How do you grip a surface that mixes exposed charges with small nonpolar patches? Charged groups need partners to make up for the water they lose, while nonpolar ones need a close fit. That is the problem posed by this site on an SseB N-terminal domain-containing protein from Microbacterium, and the binder here is an antibody Fv. Every structure and binding outcome below is a computed prediction, not an assay result.

Target: MDTENLDNAPVLVAELDRLHADAGGAGIDGEIAVWKAATRLGVWFFINRGTDDAVVPYAVQPPGMAPVVCVYSCRERAAAAAAALGQGEDVVFGLLTPKALEYALALGERGAGGIVLDHPRIGLWTPMANVSRFGAWLVPQSAIRRVSADEA

Starting Fv: VH: EVQLVESGGGLVQPGGSLRLSCAASGFSVSDYNIHWVRQAPGKGLEWVARINPELGKIRYADSVKGRFTISADTSKNTAYLQMNSLRAEDTAVYYCARIGSGDHGLVPGFRYWGQGTLVTVSS VL: DIQMTQSPSSLSASVGDRVTITCRASQDDPNVGFKVIAWYQQKPGKAPKLLIYWNSHLQSGVPSRFSGSGSGTDFTLTISSLQPEDFATYYCQQLYNPPFTFGQGTKVEIK

This is the structural model for those sequences.
């Protein structure tokens, strides 16, 4: 929650769209490529449905499934989703990706069954069991291109 | 010891104005949202507004939007509710409230409440 | 806005009874996966007291005879064995979609 001035480089965010489009007929290998690229972003963004000091993250719940937490690849995509919920961009918060993974996994204790990327734009979801393995894809934060929120 | 103390309630005519205060002690208002919740006589609780004093983020219930203004003065550790264009249906005890903490930090639920201050809007 | 409807509006019970109060959200929005409720007890002339947060977590200092459960649109507060100090009005509150609305309340009276 201390990433108010950070965003992902736009070229890295656009790469997610390209990988997702390529994955449309590629099956599990295509989905892995998208999540690996997402995990190598510097920041993941979330939407707070609760208070600023007691966060309730936005999640969707497909029929018959546990809640799936919405994760966004940039502030603009999170803000667009928040606007669709009738909320301002002030409900968007970011976490550095290693902390974002810890946070998402901890939400499993609160009933989350997985995460979904850039809902509804990309909408690729994955079970929490898979998220527990994403840590192997992390790279040092110093190696990741990031921008200030002003530049994005 | 966390405490919230409301003041400023009273009798006012319809169309009038009143300012409520919520004096905090045991914590800094800059670190928490301060909420206002009201309760009409013999009725249930109604959430009214909140402020995050540090970030200046504010939300209102539709029933008061445009008539009430929530604010905070961090130097006095106090939140305020300015109520304008008052109506009979605004008659209530007004509480200020703050969230509490659980094992792993702050949690959604109002742990701390003031004693309330009565606002009566009547001719 | 989400309306929270409690049932029953009032009930009479004896010491030792099991009491169940329900709270239903007016909308089942499938795009809102975390639906977060708190429960409060209020005695006449007093401010509300938090009992349960995040649907089922017992606030520190609240007796273990109180429990919360539920998900989706339906939530329940249970008092497993009613005590004399439990005669009060109980409110639910949703904390996942501003404005953070309360139920209309359930009054628990001595029989």
């Amino acid at each position: 929650m201390d990433t108010e001035n950070l965003d992902n480089a736009p070229v890295l965010v656009a790469e997610l769209d390209r990988l997702h489009a390529d994955a449309g007929g590629a099956g599990i290998d295509g989905e892995i490529a998208v999540w690996k690229a997402a995990t190598r972003l510097g920041v993941w963004f979330f939407i707070n449905r609760g208070t600023d000091d007691a966060v309730v993250p936005y999640a969707v719940q497909p029929p018959g499934m546990a809640p799936v937490v919405c994760v966004y690849s940039c502030r603009e995509r999170a803000a667009a989703a928040a606007a669709a919920l009738g909320q301002g961009e002030d409900v968007v918060f970011g976490l550095l990706t290693p902390k974002a993974l810890e946070y998402a996994l901890a939400l499993g204790e609160r009933g989350a069954g997985g995460i979904v990327l850039d809902h509804p734009r990309i909408g690729l979801w994955t079970p929490m069991a898979n998220v527990s393995r994403f840590g192997a894809w992390l790279v040092p934060q110093s190696a990741i291109r990031r921008v200030s929120a002003d530049e994005a | 010891e966390v405490q919230l103390v409301e003041s400023g309630g009273g009798l006012v005519q319809p169309g009038g104005s009143l300012r409520l205060s919520c004096a905090a002690s045991g914590f800094s208002v800059s670190d928490y949202n301060i909420h206002w919740v009201r309760q009409a006589p013999g009725k249930g609780l109604e959430w009214v507004a909140r402020i995050n004093p540090e970030l200046g983020k504010i939300r209102y219930a539709d029933s008061v939007k445009g008539r009430f203004t929530i604010s905070a003065d961090t130097s006095k550790n106090t939140a305020y509710l300015q109520m304008n264009s008052l109506r009979a249906e605004d008659t209530a005890v007004y509480y200020c409230a703050r969230i509490g903490s659980g094992d792993h930090g702050l949690v959604p639920g109002f742990r701390y409440w003031g004693q309330g201050t009565l606002v009566t809007v009547s001719s | 806005d989400i309306q929270m409807t409690q049932s029953p509006s009032s009930l009479s019970a004896s010491v030792g009874d099991r009491v169940t109060i329900t709270c239903r959200a007016s909308q089942d929005d499938p795009n809102v996966g975390f639906k977060v409720i708190a429960w409060y007890q209020q005695k006449p002339g007093k401010a509300p007291k938090l009992l349960i947060y995040w649907n089922s977590h017992l606030q520190s200092g609240v007796p273990s005879r109180f429990s919360g459960s539920g998900s989706g649109t339906d939530f329940t507060l249970t008092i497993s064995s009613l005590q004399p100090e439990d005669f009060a009005t109980y409110y639910c509150q949703q904390l996942y979609n501003p404005p953070f609305t309360f139920g209309q309340g359930t009054k628990v009276e001595i029989k």

Numbering is sequential along each chain. Antibody residues carry HC (heavy chain) or LC (light chain), and unprefixed residues belong to the target. Each mutant is compared with the parent, the best design so far.

Start with LC G33N, in CDR-L1, where the glycine makes a backbone-to-backbone hydrogen bond with target A59. The mutant's predicted affinity comes out behind the parent's. The asparagine hydrogen-bonds to Q61 and rests against P67, but the A59 bond is gone, suggesting that a side chain disturbs the close backbone approach.

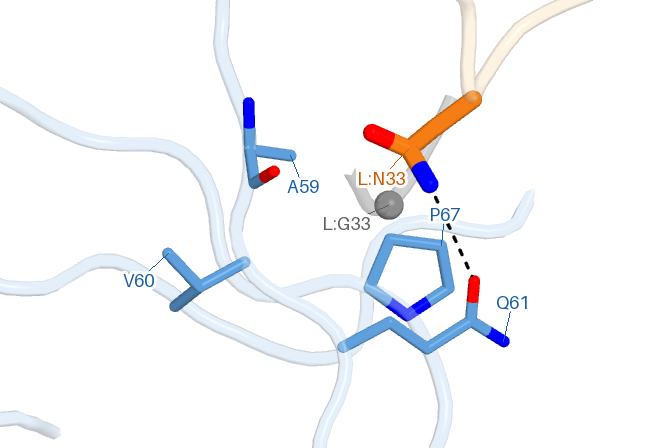
LC G33N near target A59, V60, Q61 and P67, with the old residue gray, the new one orange and the target blue. These views use one predicted model apiece and draw its polar contacts as dashes; the text follows the consensus of the predictions, so the two can differ.

Let's talk about HC N33A with LC N31D and LC P98G. HC N33 lies against target D53, hydrogen-bonding through side chain and backbone; LC N31 grazes Y58, A59 and V60, and LC P98 grazes R49 and Q87. The combination helps predicted binding and becomes the parent. HC A33 keeps the backbone bond, LC D31 pairs its backbone with Q61's, and LC G98 still only brushes R49. The loops may settle better, but no single mutation can take the credit.

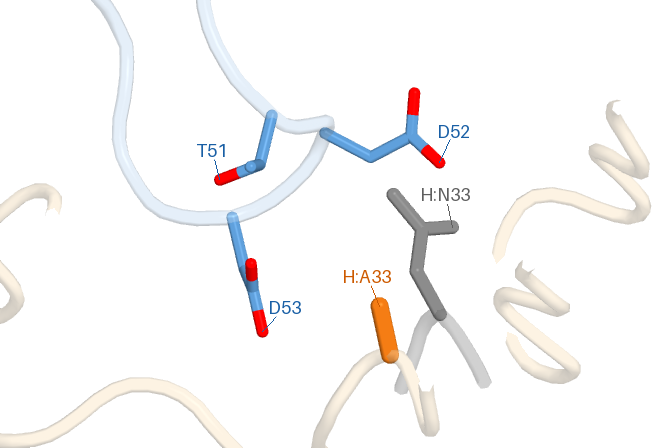
HC N33A beside target T51, D52 and D53.

LC G33L again replaces the glycine bonded to target A59. It is predicted to leave the antibody far less able to bind. No reliable pose emerges, so there are no new contacts to read. As with asparagine, this spot probably cannot accommodate the side chain.

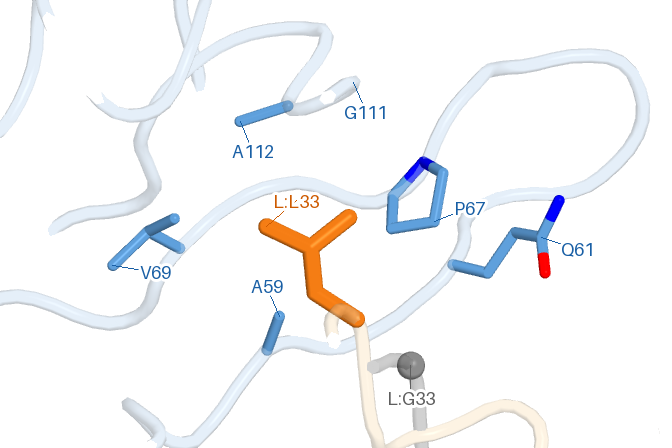
LC G33L among target A59, Q61, P67, V69, G111 and A112.

HC I99Y and HC V107Y both fall in CDR-H3, where the isoleucine sits against target D53 and A54 and the valine skims A54 and R110. Predicted affinity falls far behind the parent's. The model cannot place this mutant with confidence. Crowding by the aromatic rings is plausible, though either or both could be responsible.

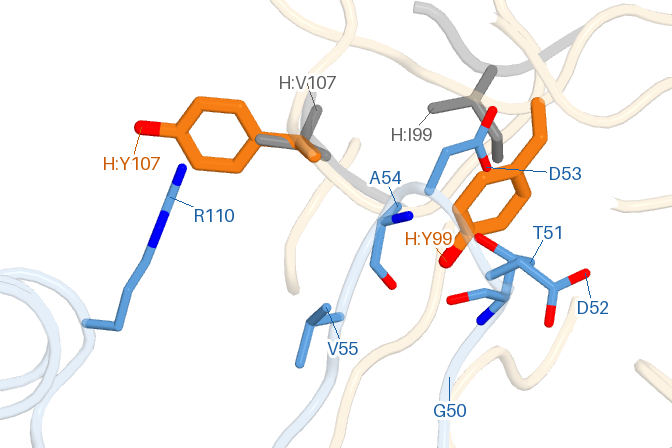
HC V107Y and HC I99Y laid onto the parent's pose, near target G50 through V55 and R110.

Consider HC K57Y, in CDR-H2. The lysine touches target D52 and hydrogen-bonds to the backbone of D90. The swap hurts predicted binding. Tyrosine merely leans on D90, and HC H104 loses its hold on E109. A flexible cation likely suits these acidic neighbors better than a neutral ring.

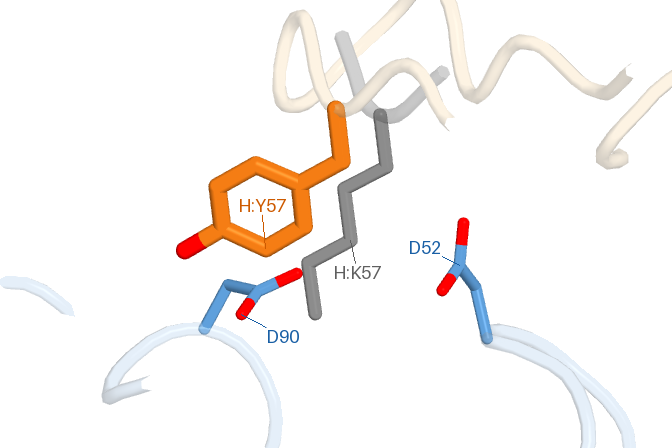
HC K57Y with target D52 and D90.

In CDR-L3, LC Y96W comes with LC P99R. The tyrosine has a backbone hydrogen bond to target R49, while the proline has no consistent contact. The pair is expected to leave the antibody better able to bind, and is carried forward. LC W96 only grazes R49, and LC R99 finds no steady partner. The benefit may be indirect: among other shifts, HC H35 now hydrogen-bonds to D53 and HC R50 meets T51.

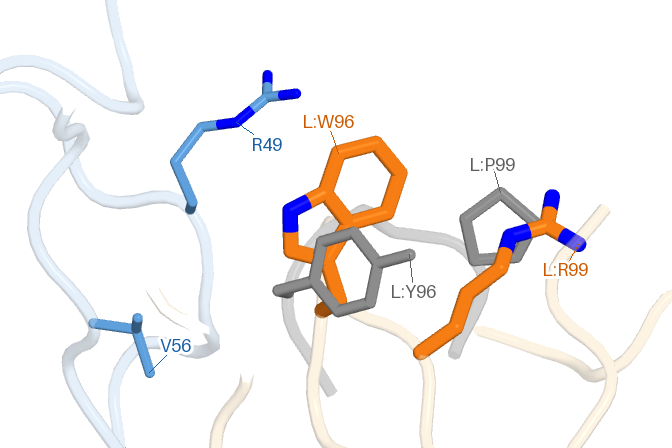
LC Y96W and LC P99R, shown with target R49 and V56.

HC L55S and LC F34Y alter a leucine resting on target D52 and a phenylalanine nestled among P57, A59, P67, V69 and A112. Modelled affinity comes out behind the parent's. The serine hydrogen-bonds to D52, and the tyrosine to the backbones of L107 and A112, but the ring leaves A59 and P67. HC L106 and LC W54 also lose their bonds to R110. The new bonds apparently don't repay the disruption, whichever mutation causes it.

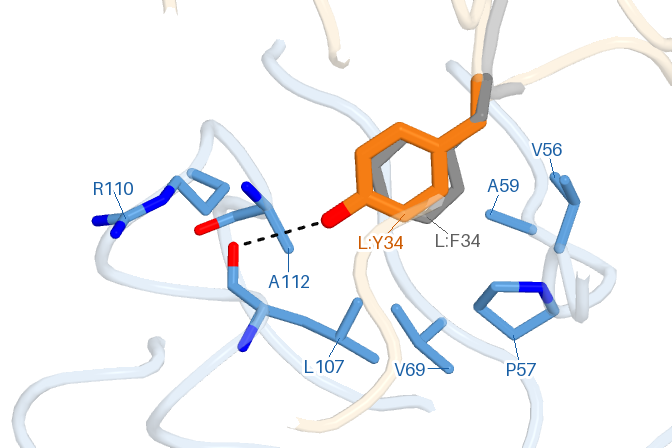
LC F34Y amid target V56, P57, A59, V69, L107, R110 and A112.

Now take HC G105K, at a CDR-H3 glycine that hardly reaches target V55. It helps predicted binding and joins the parent. The lysine lies along D53 and V55, hydrogen-bonds to the D52 backbone and pairs its own backbone with V55's. Neighboring HC L106 also reaches V55. A long, positive side chain seems to fill unused space beside this acidic loop.

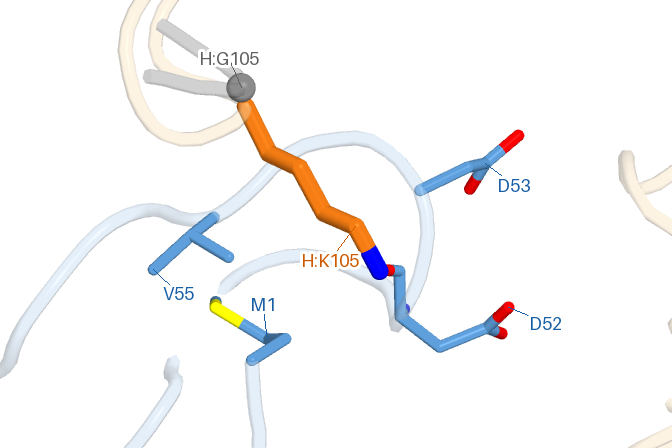
HC G105K with target M1, D52, D53 and V55.

LC V36M changes a valine seated against target V56. The mutant is predicted to be far less able to bind. Methionine still touches V56, but HC D103 loses its salt bridge to R110 and HC L106 leaves A106, while HC R50 gains a salt bridge to D53. The longer side chain may shift the whole fit, though the contacts don't explain so large a drop.

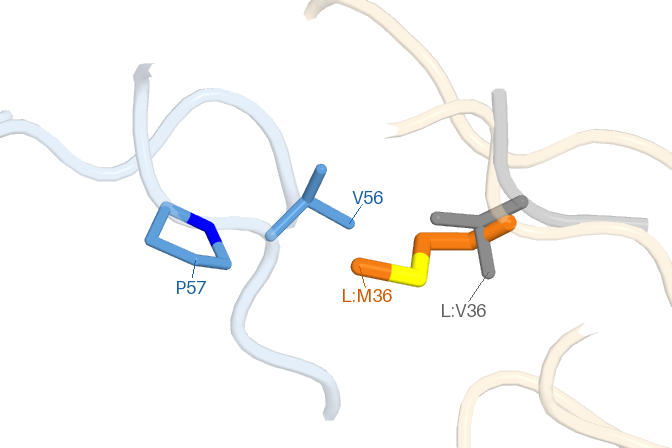
LC V36M next to target V56 and P57.

LC F34L replaces the ring lying among target P57, A59, P67, V69 and A112. Predicted affinity comes out about even, so the parent stays. Leucine keeps P57, A59 and P67 while giving up V69 and A112. Nonpolar coverage of the retained patch may matter more than aromaticity.

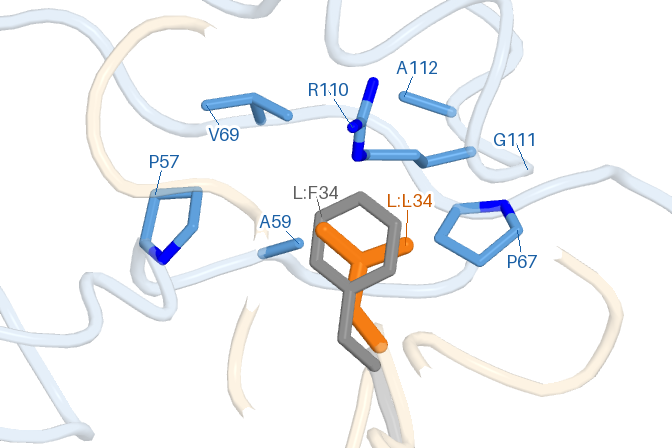
LC F34L among target P57, A59, P67, V69, R110, G111 and A112.

What about LC W96N? In this parent, the tryptophan rests on target R49. The mutation leaves predicted binding essentially unchanged and isn't kept. Asparagine scarcely touches R49, and new hydrogen bonds to Y58, Q61 and R110 accompany lost CDR-H3 contacts. The indole looks dispensable.

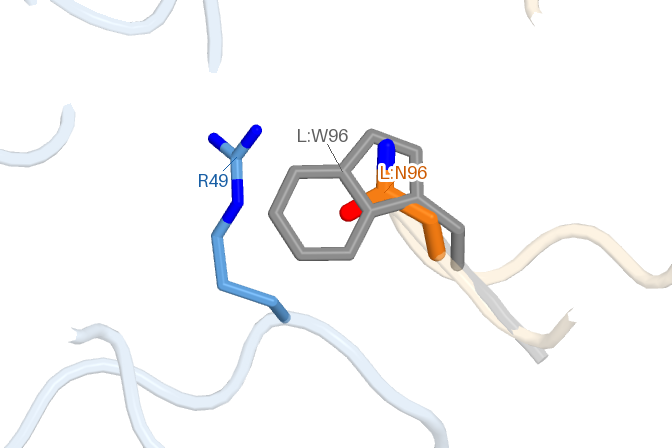
LC W96N beside target R49.

HC H104F arrives with LC W96Y. The histidine sits on target E102 and Y103, and the tryptophan on R49. The mutant is expected to be better able to bind, and becomes the parent. HC F104 spreads across L95, K99, E102, Y103 and A106, while the restored LC Y96 just brushes R49. Broader nonpolar packing on the helix is a plausible reason, although the phenylalanine is never tested alone.

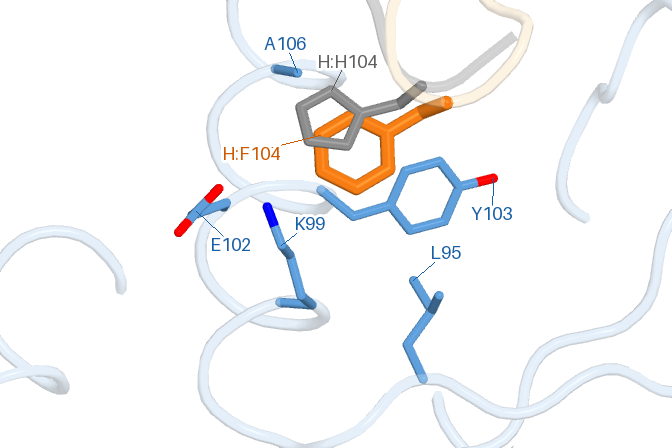
HC H104F against target L95, K99, E102, Y103 and A106.

HC K105G, LC V32D and LC G98P come together. The lysine engages target D52, D53 and V55, the valine skims A59 and Q61, and the glycine now pairs backbones with R49. Computed affinity comes out behind the parent's. LC D32 forms a salt bridge with R49 and LC P98 touches T51, but the backbone bond to R49 disappears and HC G105 hardly reaches V55. Losing the lysine probably contributes, given its earlier effect alone.

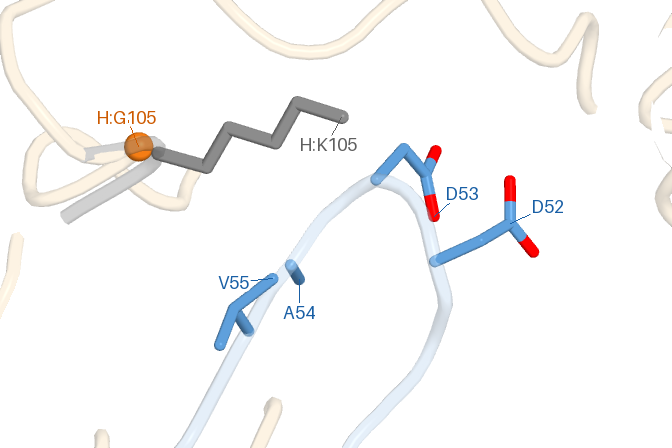
HC K105G alongside target D52, D53, A54 and V55.

Let's look at HC F104Y with HC K105G and LC H57F. The phenylalanine covers target L95, K99, E102, Y103 and A106, the lysine holds D52, D53 and V55, and the CDR-L2 histidine touches R110. The set hurts predicted binding. HC Y104 hydrogen-bonds to E102 but leaves A106, HC G105 keeps only the V55 backbone bond, and LC F57 adds E109. The missing lysine is again a suspect, so neither new ring can be judged separately.

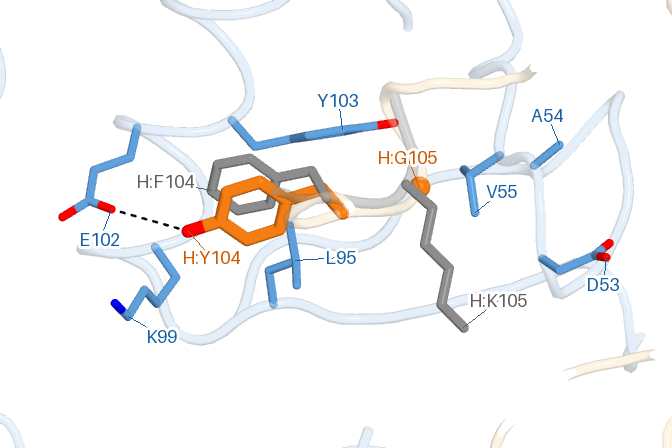
HC F104Y and HC K105G with target D53, A54, V55, L95, K99, E102 and Y103.

The best design overall carries HC N33A, HC H104F and HC G105K, plus LC N31D, LC P98G and LC P99R. It is predicted to bind far better than the starting Fv, with a confidently modelled interface.

Final Fv: VH: EVQLVESGGGLVQPGGSLRLSCAASGFSVSDYAIHWVRQAPGKGLEWVARINPELGKIRYADSVKGRFTISADTSKNTAYLQMNSLRAEDTAVYYCARIGSGDFKLVPGFRYWGQGTLVTVSS VL: DIQMTQSPSSLSASVGDRVTITCRASQDDPDVGFKVIAWYQQKPGKAPKLLIYWNSHLQSGVPSRFSGSGSGTDFTLTISSLQPEDFATYYCQQLYNGRFTFGQGTKVEIK

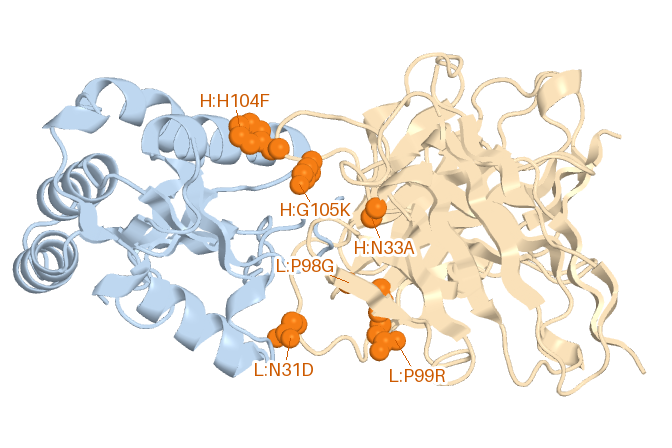
The final complex, with the target pale blue, the antibody pale orange and side chains that differ from the start as orange spheres.

So what does this target want? The predictions favor positive and hydrogen-bonding groups around its D52 and D53, supplied by HC K105, HC R50, HC H35 and HC N52, with HC K57 reaching D90. They favor nonpolar packing on the helix around Y103 and A106, from HC F104 and HC L106, and on the P57, A59 and P67 patch, where phenylalanine or leucine serves at LC 34. LC W54 covers V56 and R110, while CDR-L3 holds R49 mainly through backbone, leaving the LC 96 side chain fairly free.

The predictions also favor keeping glycine at LC 33 and compact valine at LC 36. Avoid the tyrosine pair at HC 99 and HC 107, and don't give up the lysines at HC 57 or HC 105. Be wary of trading away existing packing for an extra hydrogen bond or salt bridge, since several mutants gain one and still lose predicted affinity.